# Interface variants of a nanobody against a Streptomyces helicase associated domain

The starting design is a 126-residue nanobody, modelled with its CDR2 and CDR3 loops and part of its framework against a helicase associated domain-containing protein from Streptomyces. The target sequence may represent one domain of that protein. All structures and binding outcomes here are computed, not measured.

Target sequence: MPVGASRWEINLAAARQFKAREGHLRVPRAHTETVTDTDGREHHIRLGVFRSNTRTHHKKQKLSPEQIREATETGLLA

Starting nanobody: QVQLVESGGGLVQAGGSLRLSCAASGRTDGIYSMGWYRQAPGKQRELVAAIMNKLFVSYGDFVKGRFTISRGNAKNTVYLQMNSLSVEDTAVYYCAALDSREVFKSRGNSFGFYYWGQGTQVTVSS

In CDR2, Leu55 and Val57 form backbone hydrogen bonds with target Thr38 and Thr36, respectively. Between them, Phe56 lies against Ile10 and Ala13 of a target helix and Val35 and Asp37 of a target strand. Nanobody Met52 rests on target Arg16, while Asn53 and Ser58 hydrogen-bond to target Arg16 and Gln17, respectively.

Farther along the helix, framework Tyr37 hydrogen-bonds to the backbone of target Ala20, and framework Leu47 covers target Ala20 and Arg21. In CDR3, Phe111 meets those two residues and target Gly23, while Val103 reaches target Glu73. Each trial is compared with the parent sequence, meaning the best design up to that point.

1. The CDR3 replacement p.Phe111His is predicted to be very harmful. The parent's phenyl ring covers target Ala20, Arg21 and Gly23, a patch that may suit a smaller, more polar ring poorly. The variant has no reliable pose against which to check this.

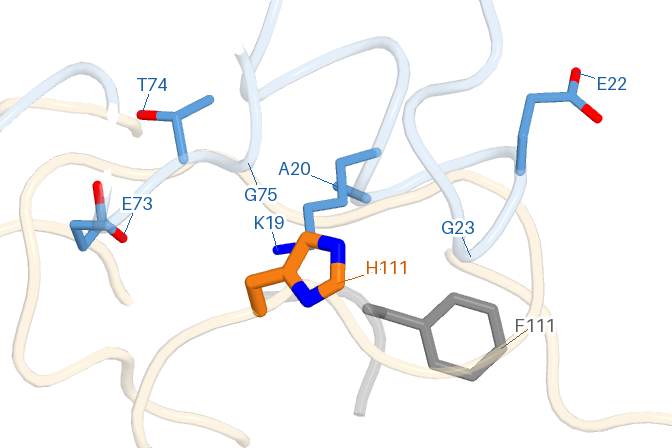
Replacement p.Phe111His is overlaid on the parent's pose near target Lys19, Ala20 and Gly23, with the old side chain gray, the new one orange and target residues blue. Dashes in these pictures mark polar contacts in a single prediction; the description keeps to bonds found in a majority of the models.

2. With p.Val57Ala and p.Ser58Glu in CDR2, the nanobody is far less likely to bind, by the model. Its placement is uncertain, as is the fate of the hydrogen bonds to target Thr36 and Gln17. Alanine favors an extended backbone less than valine does, and glutamate adds length and charge, so either could be responsible.

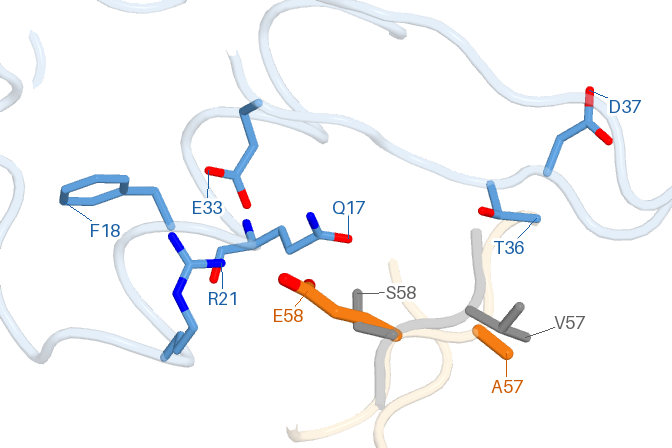
Replacements p.Val57Ala and p.Ser58Glu are overlaid on the parent's pose beside target Gln17, Arg21 and Thr36.

3. Also in CDR2, p.Phe56His is predicted to do great harm. No dependable pose emerges, but histidine plausibly lacks the nonpolar character with which phenylalanine covers target Ile10, Ala13 and Val35.

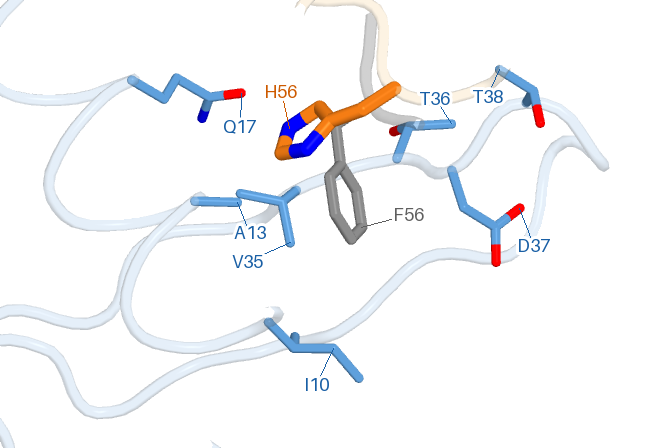
Replacement p.Phe56His is laid onto the parent's pose among target Ile10, Ala13, Val35 and Asp37.

4. Combining p.Asn53Met in CDR2 with p.Phe111Asp in CDR3 makes binding much less likely, by the model. The pair removes both the amide that bonds to target Arg16 and the ring over target Ala20. The variant cannot be placed with confidence, and the two effects cannot be separated.

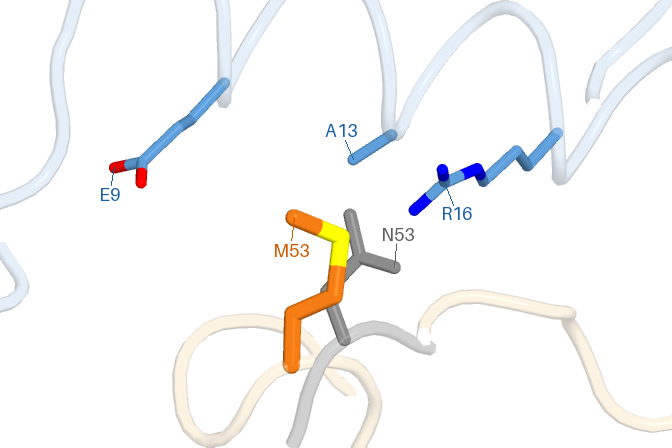
Replacement p.Asn53Met is shown with target Glu9, Ala13 and Arg16.

5. The CDR3 replacement p.Ser100Pro is predicted to be helpful and enters the parent sequence. Serine has no consistent target contact, and proline only grazes target Glu73. Elsewhere, nanobody Asn53 gains contact with target Ala13, and nanobody Leu98 with target Arg16. Since proline restricts the backbone, the benefit may come from the shape of the loop.

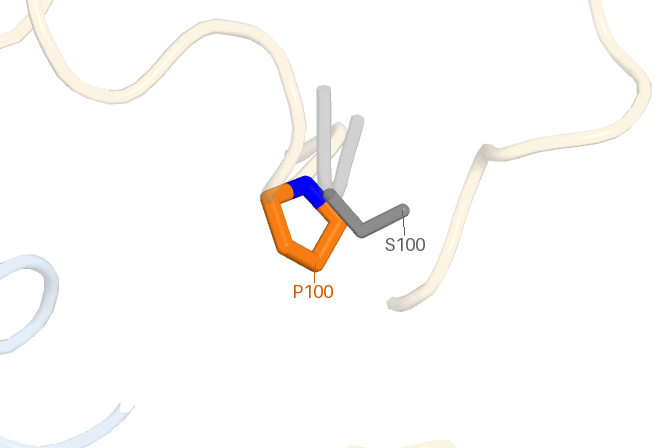
Replacement p.Ser100Pro is shown with no target residue near enough to draw.

6. By the model, p.Phe56Trp in CDR2 leaves the nanobody far less likely to bind. Tryptophan keeps phenylalanine's partners and adds target His43, but nanobody Asn53 loses target Ala13 and nanobody Leu98 loses target Arg16. The larger ring may fit only by shifting other residues away from the helix.

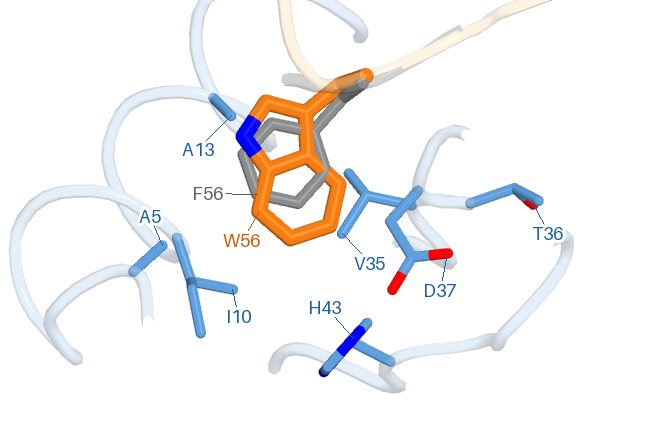
Replacement p.Phe56Trp appears among target Ile10, Ala13, Val35 and His43.

7. In CDR3, p.Phe111Met is predicted to be strongly harmful. Phenylalanine rests on target Ala20 and Gly23, whereas methionine merely brushes them and target Lys19. A new contact between nanobody Phe56 and target Pro2 does not compensate. Hydrophobicity alone seems insufficient here, perhaps because a flat ring covers small residues better.

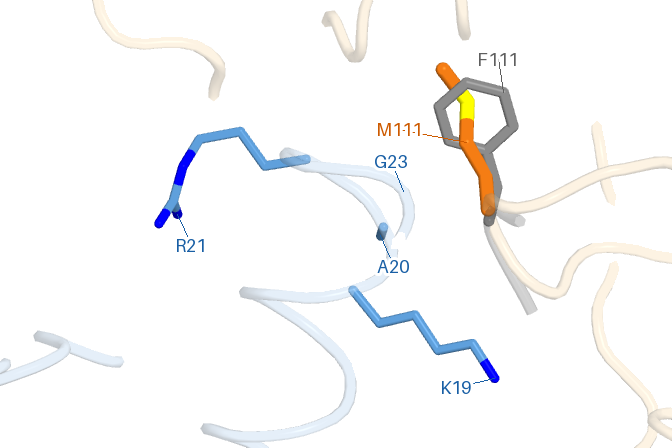
Replacement p.Phe111Met is drawn beside target Lys19, Ala20, Arg21 and Gly23.

8. Together, p.Tyr32Arg in CDR1 and p.Phe56Tyr in CDR2 make binding far less likely, by the model. Arg32 loses the contact that tyrosine makes with target Arg16, Tyr56 no longer reaches target Ile10, and nanobody Ser58 loses its hydrogen bond to target Gln17. Repulsion between the arginines and a poorly accommodated hydroxyl at position 56 are both plausible causes.

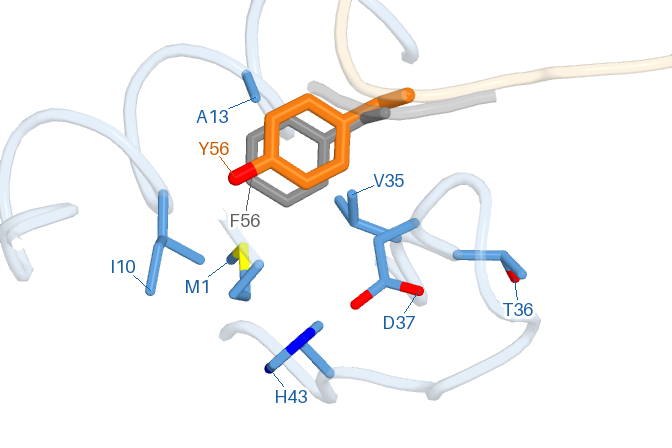
Replacement p.Phe56Tyr is shown with target Ile10, Ala13, Val35 and Asp37.

9. The CDR2 pair p.Asn53Met and p.Leu55Arg is predicted to be helpful, and both are carried forward. Met53 gives up the hydrogen bond to target Arg16 but lies along more of the helix, adding target Glu9 and Leu12 to Ala13 and Arg16. Arg55 keeps the backbone bond to target Thr38 and exchanges target Pro2 for Gly4 and Ala5. Nanobody Met52 gains target Gln17, while nanobody Phe56 loses target Val35. Broader packing may outweigh the losses, though neither replacement can be credited alone.

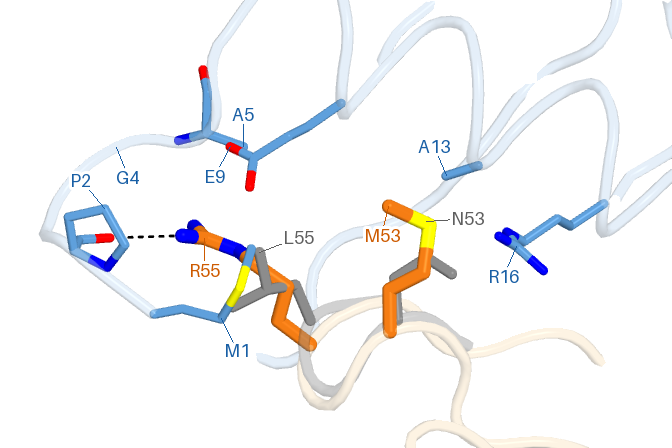
Replacements p.Asn53Met and p.Leu55Arg appear with target Gly4, Ala5, Glu9, Ala13 and Arg16.

10. A variant carrying p.Met53Asn in CDR2 and p.Phe111Asp in CDR3 is much less likely to bind, by the model. Asn53 recovers its hydrogen bond to target Arg16 but leaves target Glu9 and Leu12, and nanobody Met52 loses target Gln17. Asp111 only skims the patch that phenylalanine covers. Reduced packing at either site could explain the result.

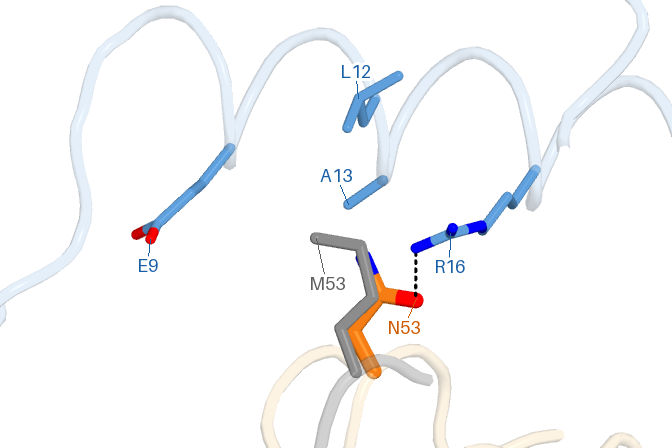
Replacement p.Met53Asn is drawn with target Glu9, Leu12, Ala13 and Arg16.

11. Pairing p.Phe56Ile in CDR2 with p.Tyr114Phe in CDR3 is predicted to be very harmful, and yields no trustworthy pose. Tyr114 has no stable target contact, so suspicion falls on the loss of the ring against target Ile10, Ala13 and Asp37. An effect on CDR3 conformation remains possible.

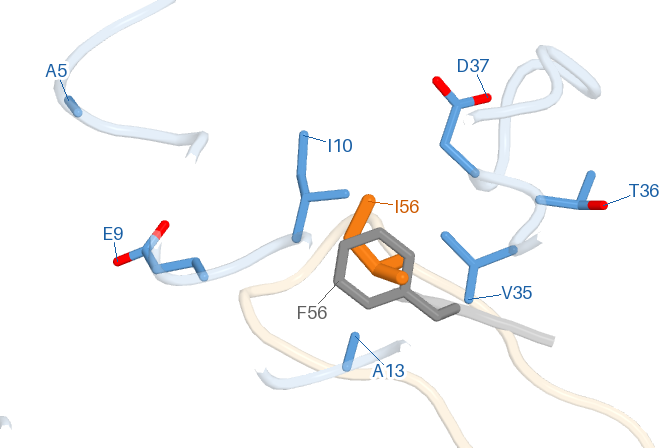
Replacement p.Phe56Ile is shown among target Ile10, Ala13, Val35 and Asp37.

12. With p.Leu98Tyr and p.Phe113Met in CDR3, binding becomes far less likely, by the model. In the parent, Leu98 lightly touches target Arg16 and Glu73, and Phe113 grazes target Ala20. These marginal contacts do not explain so large an effect, and the variant's pose is unresolved.

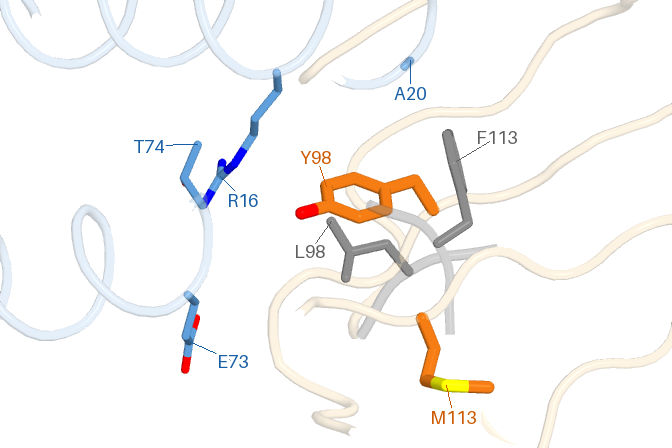
Replacements p.Leu98Tyr and p.Phe113Met appear near target Arg16, Ala20 and Glu73.

13. The combination of p.Arg55Lys in CDR2 and p.Pro100Val in CDR3 is predicted to be severely harmful. The parent residues contact target Gly4, Ala5 and Thr38 from position 55, and target Glu73 from position 100, but the variant cannot be reliably placed. Lysine preserves the charge, so losing proline's restraint may be the larger disturbance.

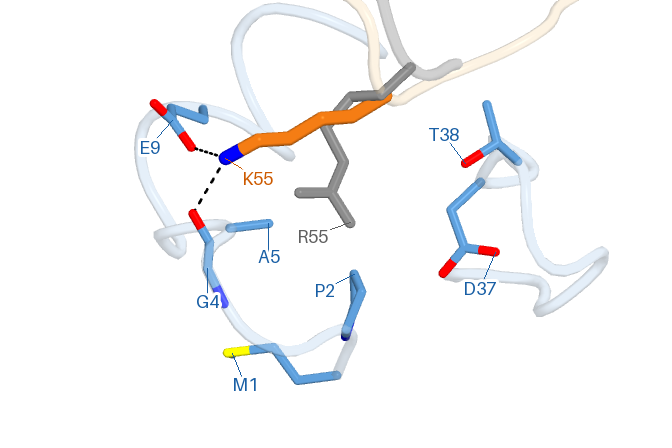
Replacement p.Arg55Lys is drawn beside target Gly4, Ala5, Glu9 and Thr38.

14. The adjacent CDR3 replacements p.Phe111Leu and p.Gly112Leu leave the nanobody much less likely to bind, by the model. Leu111 loses target Gly23 and scarcely reaches target Ala20. Leu112 brushes target Arg16, Lys19 and Ala20, where glycine brushes only Lys19, and nanobody Phe56 gains target Ala5. These additions apparently cannot make up for losing the ring, glycine's flexibility, or both.

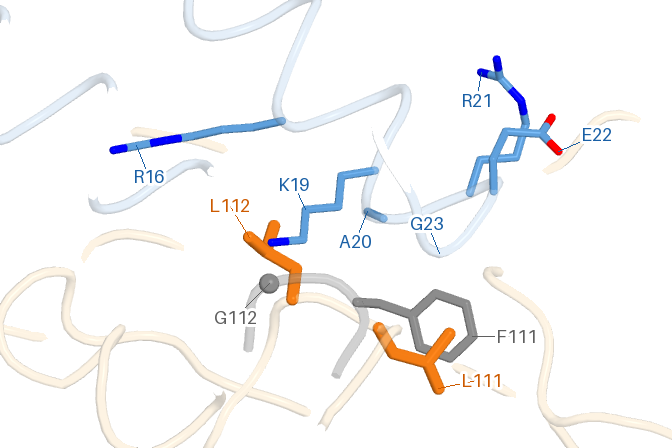
Replacements p.Phe111Leu and p.Gly112Leu are shown with target Arg16, Lys19, Ala20 and Gly23.

15. With p.Tyr32Asp in CDR1 and p.Met52Ile in CDR2, the nanobody is more likely to bind, by the model, and both join the parent sequence. Tyr32 has no persistent target contact at this stage, whereas Asp32 forms a salt bridge with target Arg16. Ile52 retains methionine's packing against target Arg16 and Gln17, although nanobody Ser58 loses its hydrogen bond to the latter. Charge pairing is a plausible source of the gain, but isoleucine may also contribute.

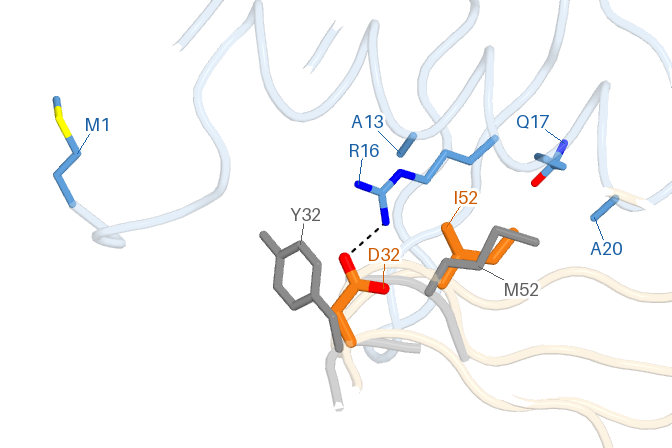
Replacements p.Tyr32Asp and p.Met52Ile appear beside target Ala13, Arg16 and Gln17.

16. In CDR3, p.Gly112Gln with p.Phe113Leu is predicted to be harmful. Position 112 trades a light touch on target Lys19 for packing against target Glu73 and a hydrogen bond to its backbone, while position 113 loses its slight contact with target Ala20. Nanobody Ser33 gains a hydrogen bond to target Arg16, but Ile52 leaves that residue and Phe111 leaves target Ala20 and Gly23. The new bonds seem to be worth less than the lost packing.

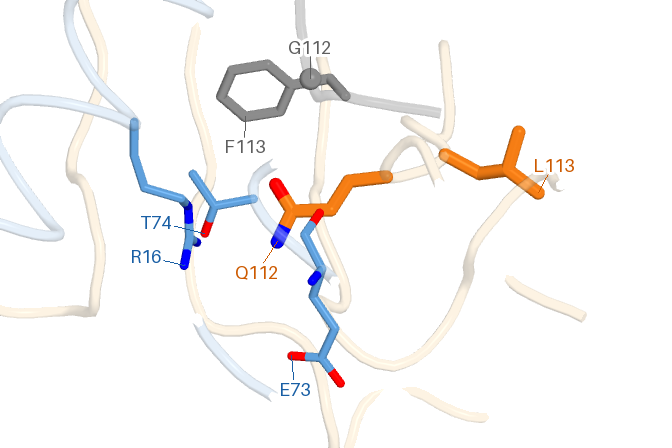
Replacements p.Gly112Gln and p.Phe113Leu are shown near target Arg16, Glu73 and Thr74, with the parent laid onto the variant's pose.

17. Together, p.Arg55Lys in CDR2 and p.Arg107Ala in CDR3 are predicted to be harmless but without clear benefit, so the parent sequence stands. Lys55 keeps the backbone bond to target Thr38 and exchanges contact with target Ala5 for a salt bridge to target Glu9. Neither residue at position 107 steadily touches the target. This tolerance points toward p.Pro100Val as the problem in trial 13, although the parents differ.

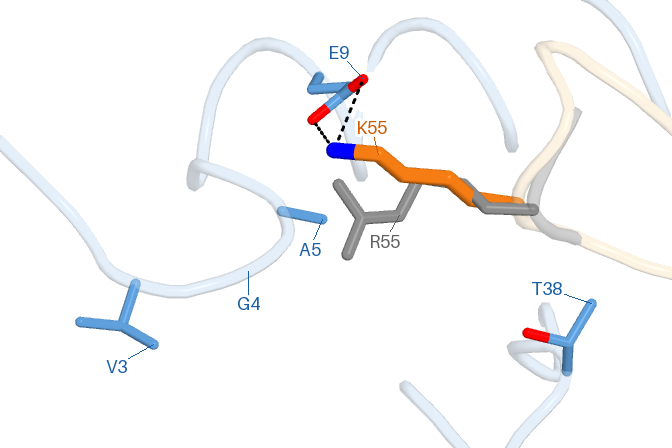
Replacement p.Arg55Lys is shown with target Ala5, Glu9 and Thr38.

The highest-ranked design is that of trial 15, which carries p.Tyr32Asp, p.Met52Ile, p.Asn53Met, p.Leu55Arg and p.Ser100Pro. By the model, it is far more likely to bind than the starting design, and its interface is confidently predicted.

Final nanobody: QVQLVESGGGLVQAGGSLRLSCAASGRTDGIDSMGWYRQAPGKQRELVAAIIMKRFVSYGDFVKGRFTISRGNAKNTVYLQMNSLSVEDTAVYYCAALDPREVFKSRGNSFGFYYWGQGTQVTVSS

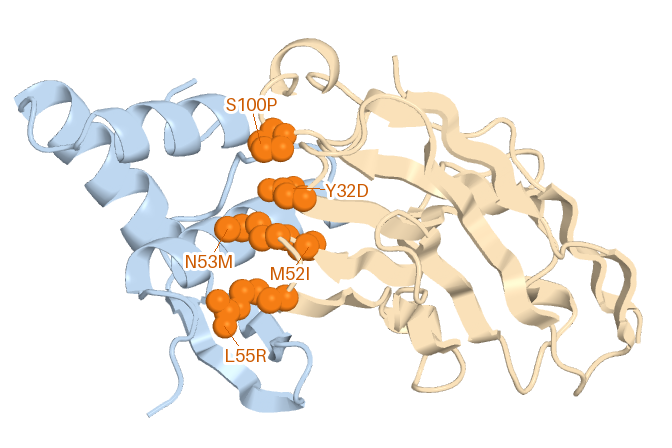
The whole final complex shows the target in pale blue and the nanobody in pale orange, with side chains that differ from the start as orange spheres.

The predictions favor a binder that covers the target helix from Glu9 to Arg21 while its positions 55 and 57 pair with the backbone of target Thr38 and Thr36. Phenylalanine is preferred at nanobody position 56, between helix and strand, and at 111, over target Ala20 and Gly23. Around target Arg16, the favored combination is an acidic residue at nanobody position 32 with nonpolar side chains at 52 and 53. Proline suits position 100, and either arginine or lysine appears acceptable at 55. Framework Tyr37 and Leu47 also contact the target, as do CDR3 Val103 and Phe104 at target Glu73 and Thr72, but their preferences are untested.

The predictions most clearly disfavor histidine or tryptophan at nanobody position 56 and histidine or methionine at 111. Paired replacements also argue, less directly, against other substitutes for these rings, positive charge at 32 and bulk at 112. An added hydrogen bond appears to be a poor trade when it costs packing along the helix.